A leucine on a loop of the target, a Bola-like protein from Pezizomycotina, sat in the middle of the site where this nanobody was modelled. Every structure and outcome below came from prediction, not from experiment.

Target: MSASSGVTPESLKALLEEKVGAVHVEIADLSGGCGQMFEAVIVSQQFEKKTTLARHRLVNAALKEQIAAIHAWTPKCHTPEEWEKKKAQA

Starting nanobody: QVQLVESGGGLVQAGGSLRLSCAASGYTSSVLGFGWFRQAPGKEREGVAAMNRSGDYALYADSVKGRFTISRDKGKNTVYLQMDSLKPEDTATYYCAALTLGEYSSRYDQWGQGTQVTVSS

Predicted complex (target, then binder):
């Protein structure tokens, strides 16, 4: 598709674990390996009692440089409690 | 599993337009995004366009920017590729693909059978 951004699912996962306290991360690179468009599931206790907007801002601040280098970033942010409930309903 | 069926291919003169459709069925709730790919004889398959599940974001190959548009109907499991200002270089078999989560997070893992697009000069 496009030239590689240098951003990978692995690098994003590592940063989310380090900076956002993520205990579970799932990332899809929809650009087929070019690192330009990502969908992510992020599970962290740091999202507790935060709105969706506040959670996105927390994640986007942690990944500011990476997001600036890519075309699109779509996070879905859950607390561990919300994630367990979502999995049980599946 | 997701099944993908392309339609809308055919023969068109240069400068013309075609609209490809991709009907998705099966476990479509697992899909994170859709892509269109193409392969011309003697060439490697290349990505043409991609979009996330909601359709809020799309990405295009440089060779098709401004001419092709990926889209979908909200609430439907159909993805489209509008192809305008077609060139002979666009001649290829076009494939719809879907990416689902799991061990294939950066690889499109569900593919359609392909539909032929031929652009005459």

Numbering is sequential along each chain, and all mutations are in the nanobody. That central leucine, target Leu30, lay against Leu99 and Tyr108 of CDR3, while CDR2 reached target Met1 and His71 through Thr74. Each design was built on and compared with the best so far, called the reference.

Leu32Trp/Tyr57Lys changed a CDR1 leucine that grazed target Ala28, Leu30 and Glu39, and a CDR2 tyrosine resting on target Ala72. The calculation favored the pair, making it the reference. Trp32 spread over target Glu26, Ala28 and Glu39 through Val41, probably because its broad ring could cover strands that leucine hardly reached. Lys57 kept the Ala72 contact and hydrogen-bonded to the target's Trp73 backbone, so either mutation could have helped.

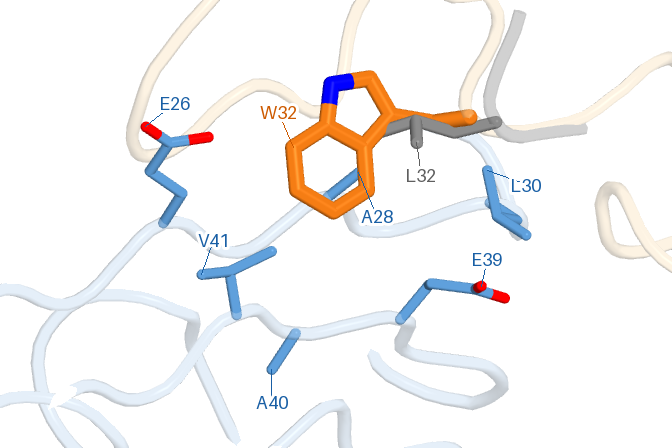
Leu32Trp near target Glu26, Ala28 and Glu39, with the old side chain gray, the new one orange and target residues blue. These views use one predicted model apiece and draw its polar contacts as dashes; the description keeps to bonds found in a majority of the models.

Lys57Phe/Leu59Thr/Ser105Arg replaced that lysine, a CDR2 leucine against target Met1, Ser31, Met37 and His71, and a CDR3 serine paired backbone to backbone with target Ile27 and Asp29. This was strongly disfavored. No reliable complex emerged, perhaps because lysine's hydrogen bond and leucine's packing went together.

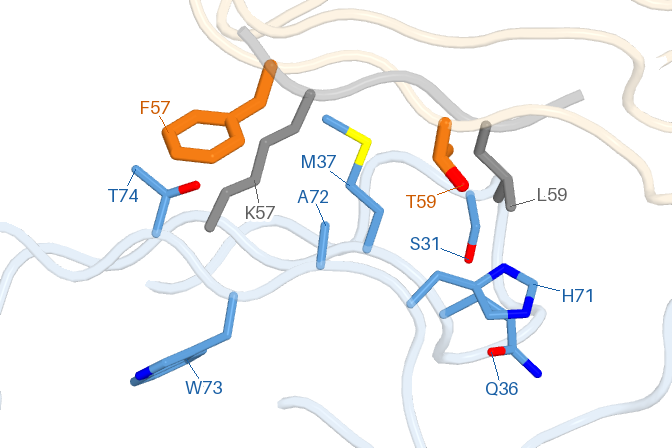
Leu59Thr and Lys57Phe beside target Met37, His71 and Ala72.

In Arg53Trp/Leu101Arg, the CDR2 arginine had only brushed target Glu39, and the CDR3 leucine had no stable partner. The design was favored and became the reference. Neither new side chain made a lasting contact, leaving the gain without a direct explanation. Elsewhere, Lys57 gained a hydrogen bond to target Thr74 and Tyr108 reached target Gly32.

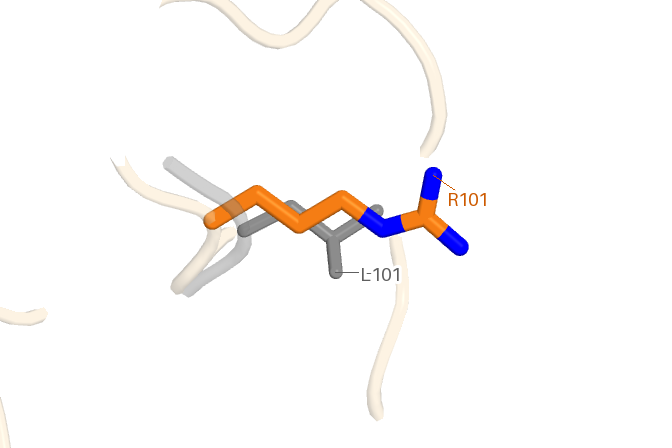
Leu101Arg, with no target residue close enough to draw.

Ala58His/Ser106Asn altered residues whose backbones bonded to target His71 and Gly33, respectively; the serine also touched target Asp29. The calculation had no real preference, and the reference stayed. Both bonds survived, as main-chain interactions can when side chains change, though the Asp29 contact went.

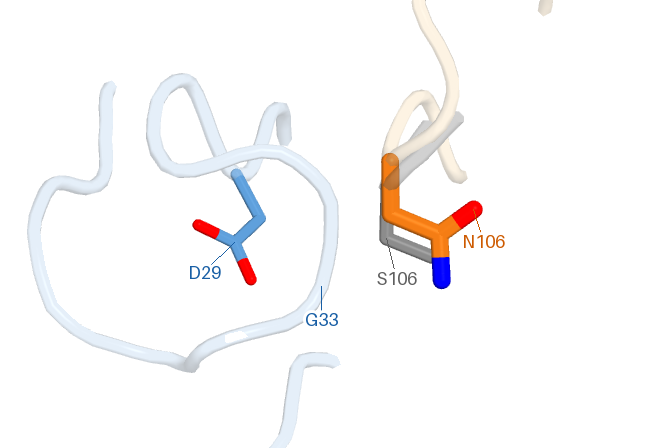
Ser106Asn next to target Asp29 and Gly33.

Lys57Trp/Leu59His exchanged the lysine bonded to target Trp73 and Thr74 and the leucine between target Met1 and Met37. It was heavily disfavored, with no dependable binding mode. Two rigid rings may have fitted poorly here, although the starting design had accommodated tyrosine at 57.

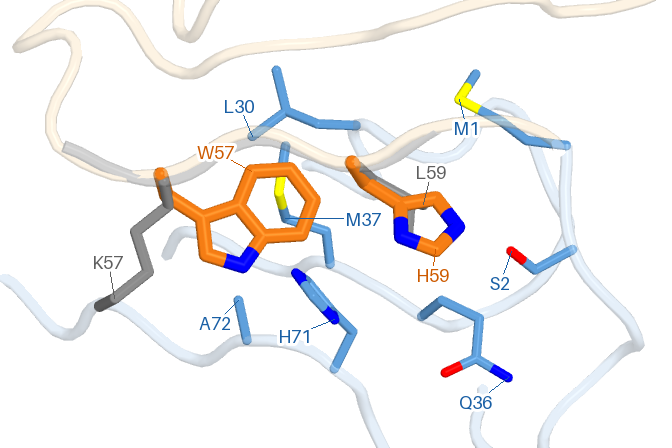
Leu59His and Lys57Trp overlaid on the reference pose, near target Met1, Met37, His71 and Ala72.

Tyr104Met/Tyr108Asn removed two CDR3 rings, the first lying on target Pro9, the second covering target Leu30 and Gly32 and bonding to the Leu30 backbone. The calculation strongly disfavored this and could not place the nanobody with confidence. Asparagine was probably too short to reproduce Tyr108's combination of packing and hydrogen bonding.

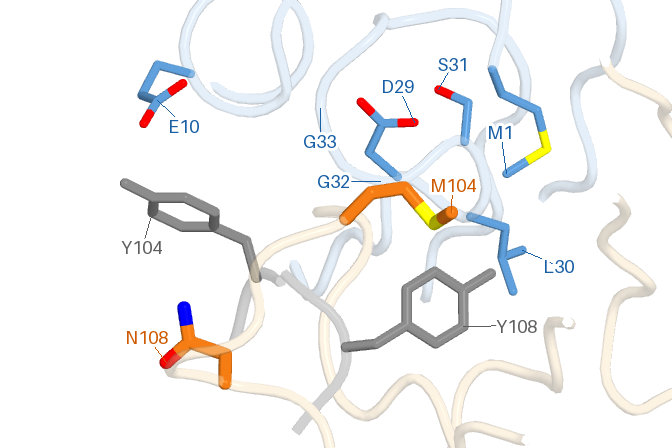
Tyr104Met and Tyr108Asn overlaid on the reference pose, near target Glu10, Leu30 and Gly32.

With Asn52Leu/Leu99Pro, the residues replaced were a CDR2 asparagine skimming target Leu30, Met37, Glu39 and Thr74, and the leucine on target Ala28 and Leu30. The result was sharply disfavored, and the pose was uncertain. Proline may have distorted CDR3, or leucine may have suited the polar Glu39 and Thr74 poorly.

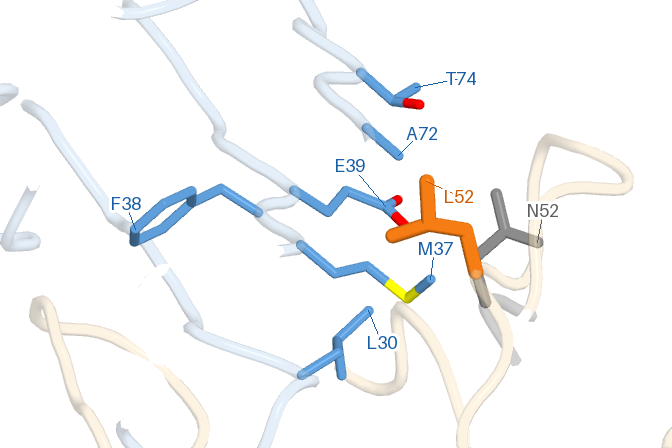
Asn52Leu among target Leu30, Met37, Glu39 and Thr74.

Ala58Ile/Tyr104Asp changed the alanine whose backbone bonded to target His71 and the tyrosine on target Pro9. Favored by the calculation, it took over as the reference. Ile58 kept the bond, Asp104 had no consistent partner, and CDR3 lost backbone bonds to target Ile27. The contacts did not explain the gain, but the ring at 104 was evidently dispensable.

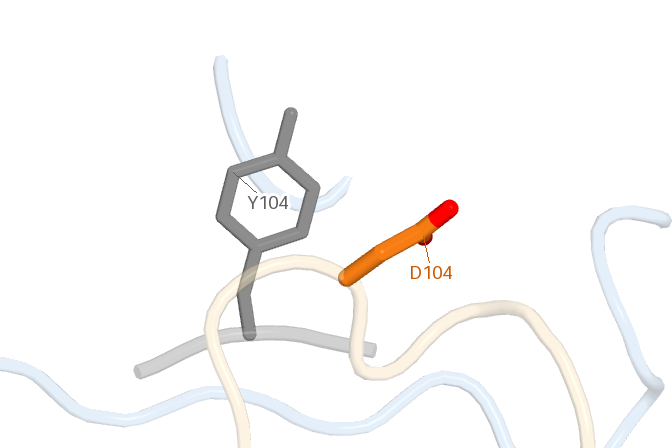
Tyr104Asp, with the old binder overlaid on the new pose and no target residue near enough to show.

Trp32Tyr/Ser106Tyr/Tyr108Asn altered the tryptophan over target Glu26, Ala28 and Glu39, the serine bonded to target Gly33, and the tyrosine on target Leu30. It was strongly disfavored and gave no trustworthy pose. Shrinking both large aromatics probably removed too much packing.

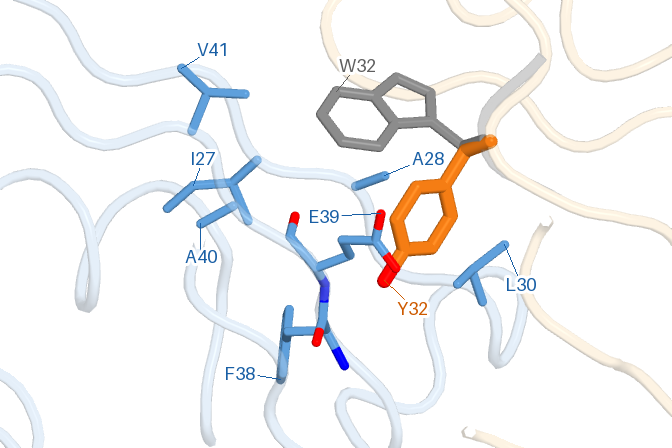
Trp32Tyr overlaid on the reference pose, near target Ala28, Glu39 and Val41.

Leu59Ala/Ser106His replaced the leucine against target Met1, Met37 and His71, along with that same serine. The calculation disfavored it by a wide margin. Ala59 only grazed those partners, His106 traded the Gly33 bond for contact with target Ala28, and Lys57 lost its bond to target Thr74. A methyl group probably left leucine's space underfilled.

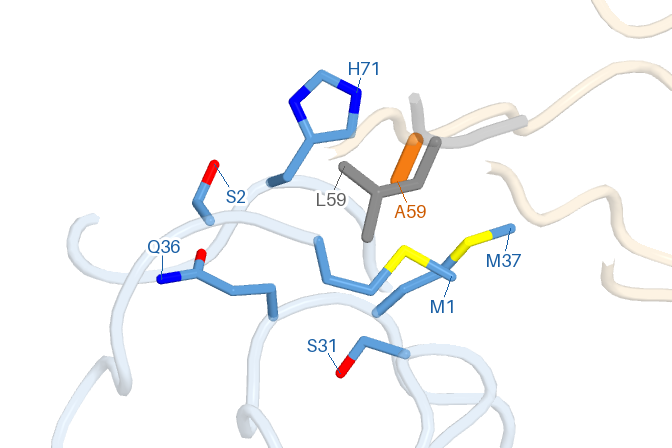
Leu59Ala facing target Met1, Met37 and His71.

Ile58Leu/Leu59Glu changed both CDR2 neighbors of target His71, one bonded through its backbone and one packed against it. This was disfavored. Glu59 hydrogen-bonded to target Ser2 and His71 but stopped packing on target Ser31 and Met37, while Leu58 lost the backbone bond and Lys57 its link to target Thr74. The new polar contacts apparently did not compensate.

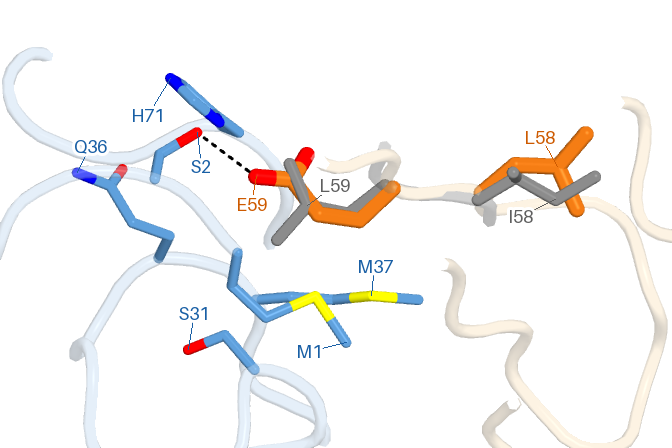
Leu59Glu and Ile58Leu near target Ser2, Met37 and His71.

Ile58Phe/Leu99Tyr put rings in place of the isoleucine bonded to target His71 and the leucine on target Leu30. The calculation was essentially indifferent, so the reference was kept. Phe58 retained the bond and Tyr99 stretched along target Ala28 through Leu30, suggesting room for bulk but little reward for it.

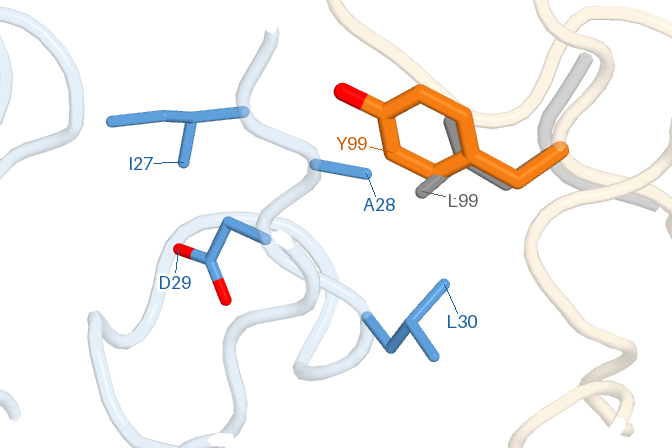
Leu99Tyr alongside target Ala28, Asp29 and Leu30.

Asn52Glu/Tyr108Arg replaced an asparagine by then hydrogen-bonded to target Glu39, and the tyrosine on target Leu30 and Gly32. The design was heavily disfavored, with no credible docking. Glu52 would have faced a like charge, and arginine may have been a poor cover for Leu30.

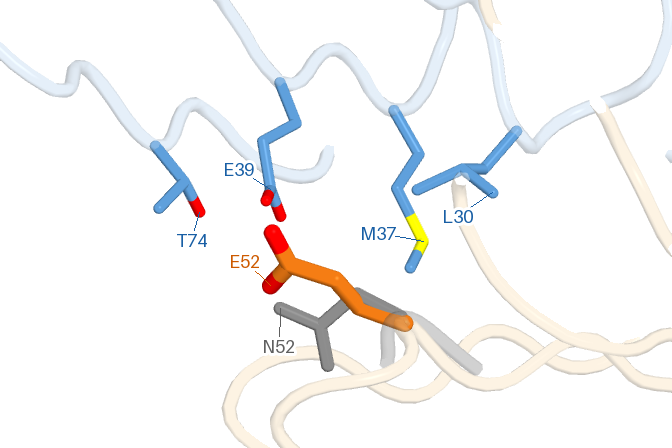
Asn52Glu overlaid on the reference pose, near target Glu39 and Thr74.

Trp32Asn/Ser105Leu/Ser106Glu changed the tryptophan over target Ala28 and Glu39, plus the serines whose backbones paired with target Asp29 and Gly33. It too was strongly disfavored, and its placement was unreliable. Losing the large ring was a plausible cause, as was putting glutamate near the acidic Asp29.

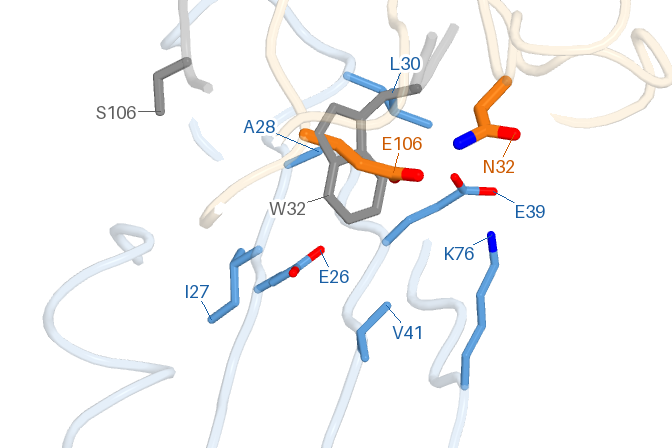
Trp32Asn and Ser106Glu, with target Glu26, Ala28 and Glu39.

Trp32Lys/Leu59Met put flexible chains in place of that tryptophan and the leucine by target Met1 and Met37. The calculation came down hard against it. Met59 kept similar packing, but Lys32 hardly touched target Glu26 or Glu39 despite its opposite charge, and Arg101 lost a salt bridge it had formed with target Glu26. This patch seemed to reward coverage more than charge at position 32.

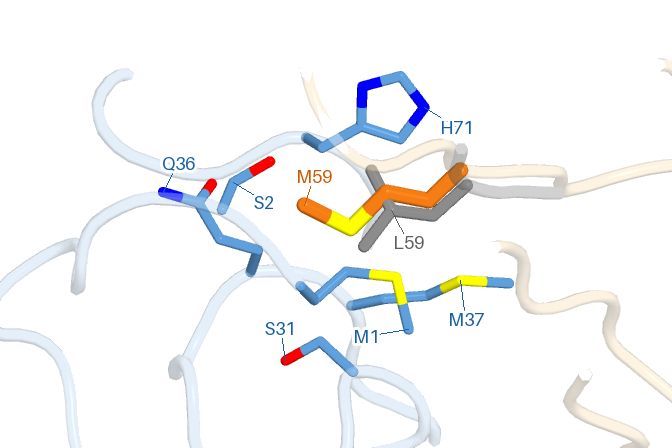
Leu59Met beside target Met1, Gln36, Met37 and His71.

Ser54Asp/Leu99Val/Ser105Thr changed a CDR2 serine with no regular partner, the leucine on target Leu30, and the serine against target Ala28 and Asp29. This design was favored and became the reference. Asp54 formed a salt bridge with target Lys76, Val99 still packed on Leu30, and Thr105 moved onto target Pro9. Framework Phe37 also reached target Gly32. The charge pair was an appealing explanation, but no design isolated it.

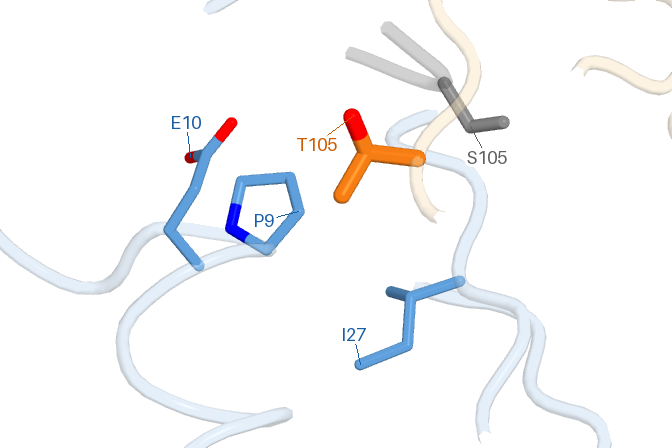
Ser105Thr near target Pro9, Glu10 and Ile27, with the old binder overlaid on the new pose.

Ile58Gln/Val99Gln swapped the isoleucine bonded to target His71 and the valine on target Leu30 for amides. It was strongly disfavored. Both contacts persisted and Gln99 added a bond to the target's Asp29 backbone, but Asp54 came close to the like-charged target Glu39 and Phe37 left target Gly32. The cost may have come from that shift, or from partly burying an amide against Leu30.

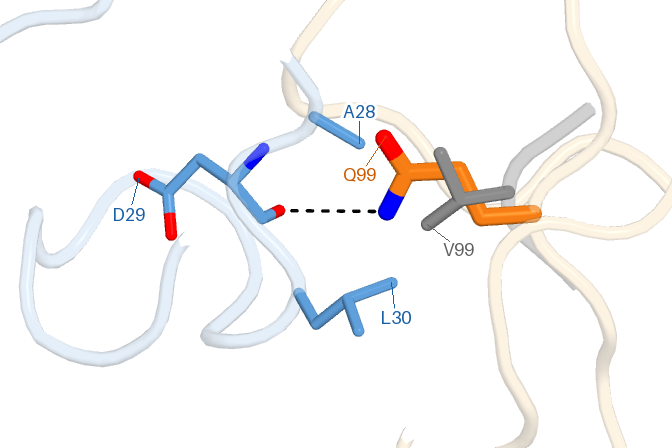
Val99Gln next to target Ala28, Asp29 and Leu30.

Trp32Tyr/Ile58Arg changed the tryptophan spanning target Glu26, Ala28 and Glu39 through Val41, together with the isoleucine at target His71. The calculation disfavored it. Arg58 kept the backbone bond, and Tyr32 hydrogen-bonded to Glu26 but no longer reached Ala40 or Val41. The smaller ring probably covered too little.

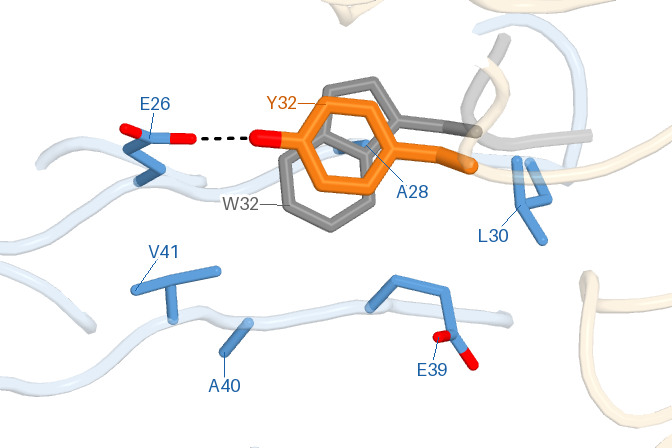
Trp32Tyr over target Glu26, Ala28, Glu39 and Val41.

The best design overall was therefore the one that added Ser54Asp/Leu99Val/Ser105Thr to Leu32Trp/Tyr57Lys, Arg53Trp/Leu101Arg and Ala58Ile/Tyr104Asp. It was strongly favored over the start, with a confidently predicted interface.

Final nanobody: QVQLVESGGGLVQAGGSLRLSCAASGYTSSVWGFGWFRQAPGKEREGVAAMNWDGDKILYADSVKGRFTISRDKGKNTVYLQMDSLKPEDTATYYCAAVTRGEDTSRYDQWGQGTQVTVSS

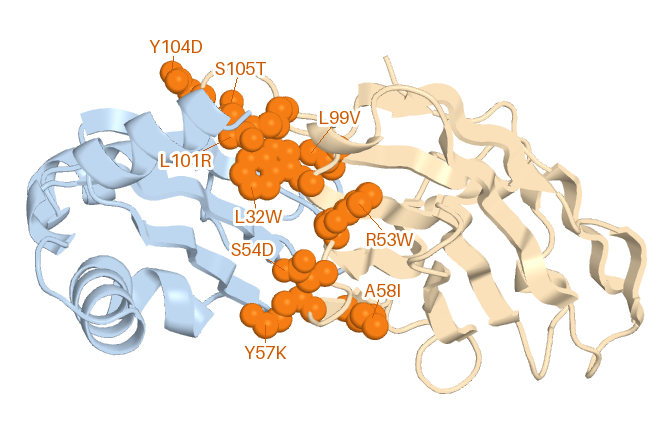
The final complex, with the target pale blue, the nanobody pale orange and side chains that differ from the start as orange spheres.

Because mutations always came in groups, the preferences at single positions remained inferences. The predictions favored a tryptophan at nanobody position 32 across the target's strands, a leucine at 59 against target Met1, Met37 and His71, and a tyrosine at 108 on target Leu30 and Gly32. Every design that replaced one of these was disfavored. Position 99 accepted leucine, valine or tyrosine against Leu30, while 58 contributed mainly through its backbone.

Around that core, the favored design had Asn52 and Lys57 hydrogen-bonding to target Glu39 and Thr74, and the CDR3 backbone paired with target Ile27 and Asp29. Its Asp54, Arg101 and Arg107 met opposite charges at target Lys76, Glu26 and Glu10. The predictions argued against shrinking the core side chains, trading their packing for polar contacts, putting proline or glutamine at 99, or placing an acid at 52 opposite target Glu39.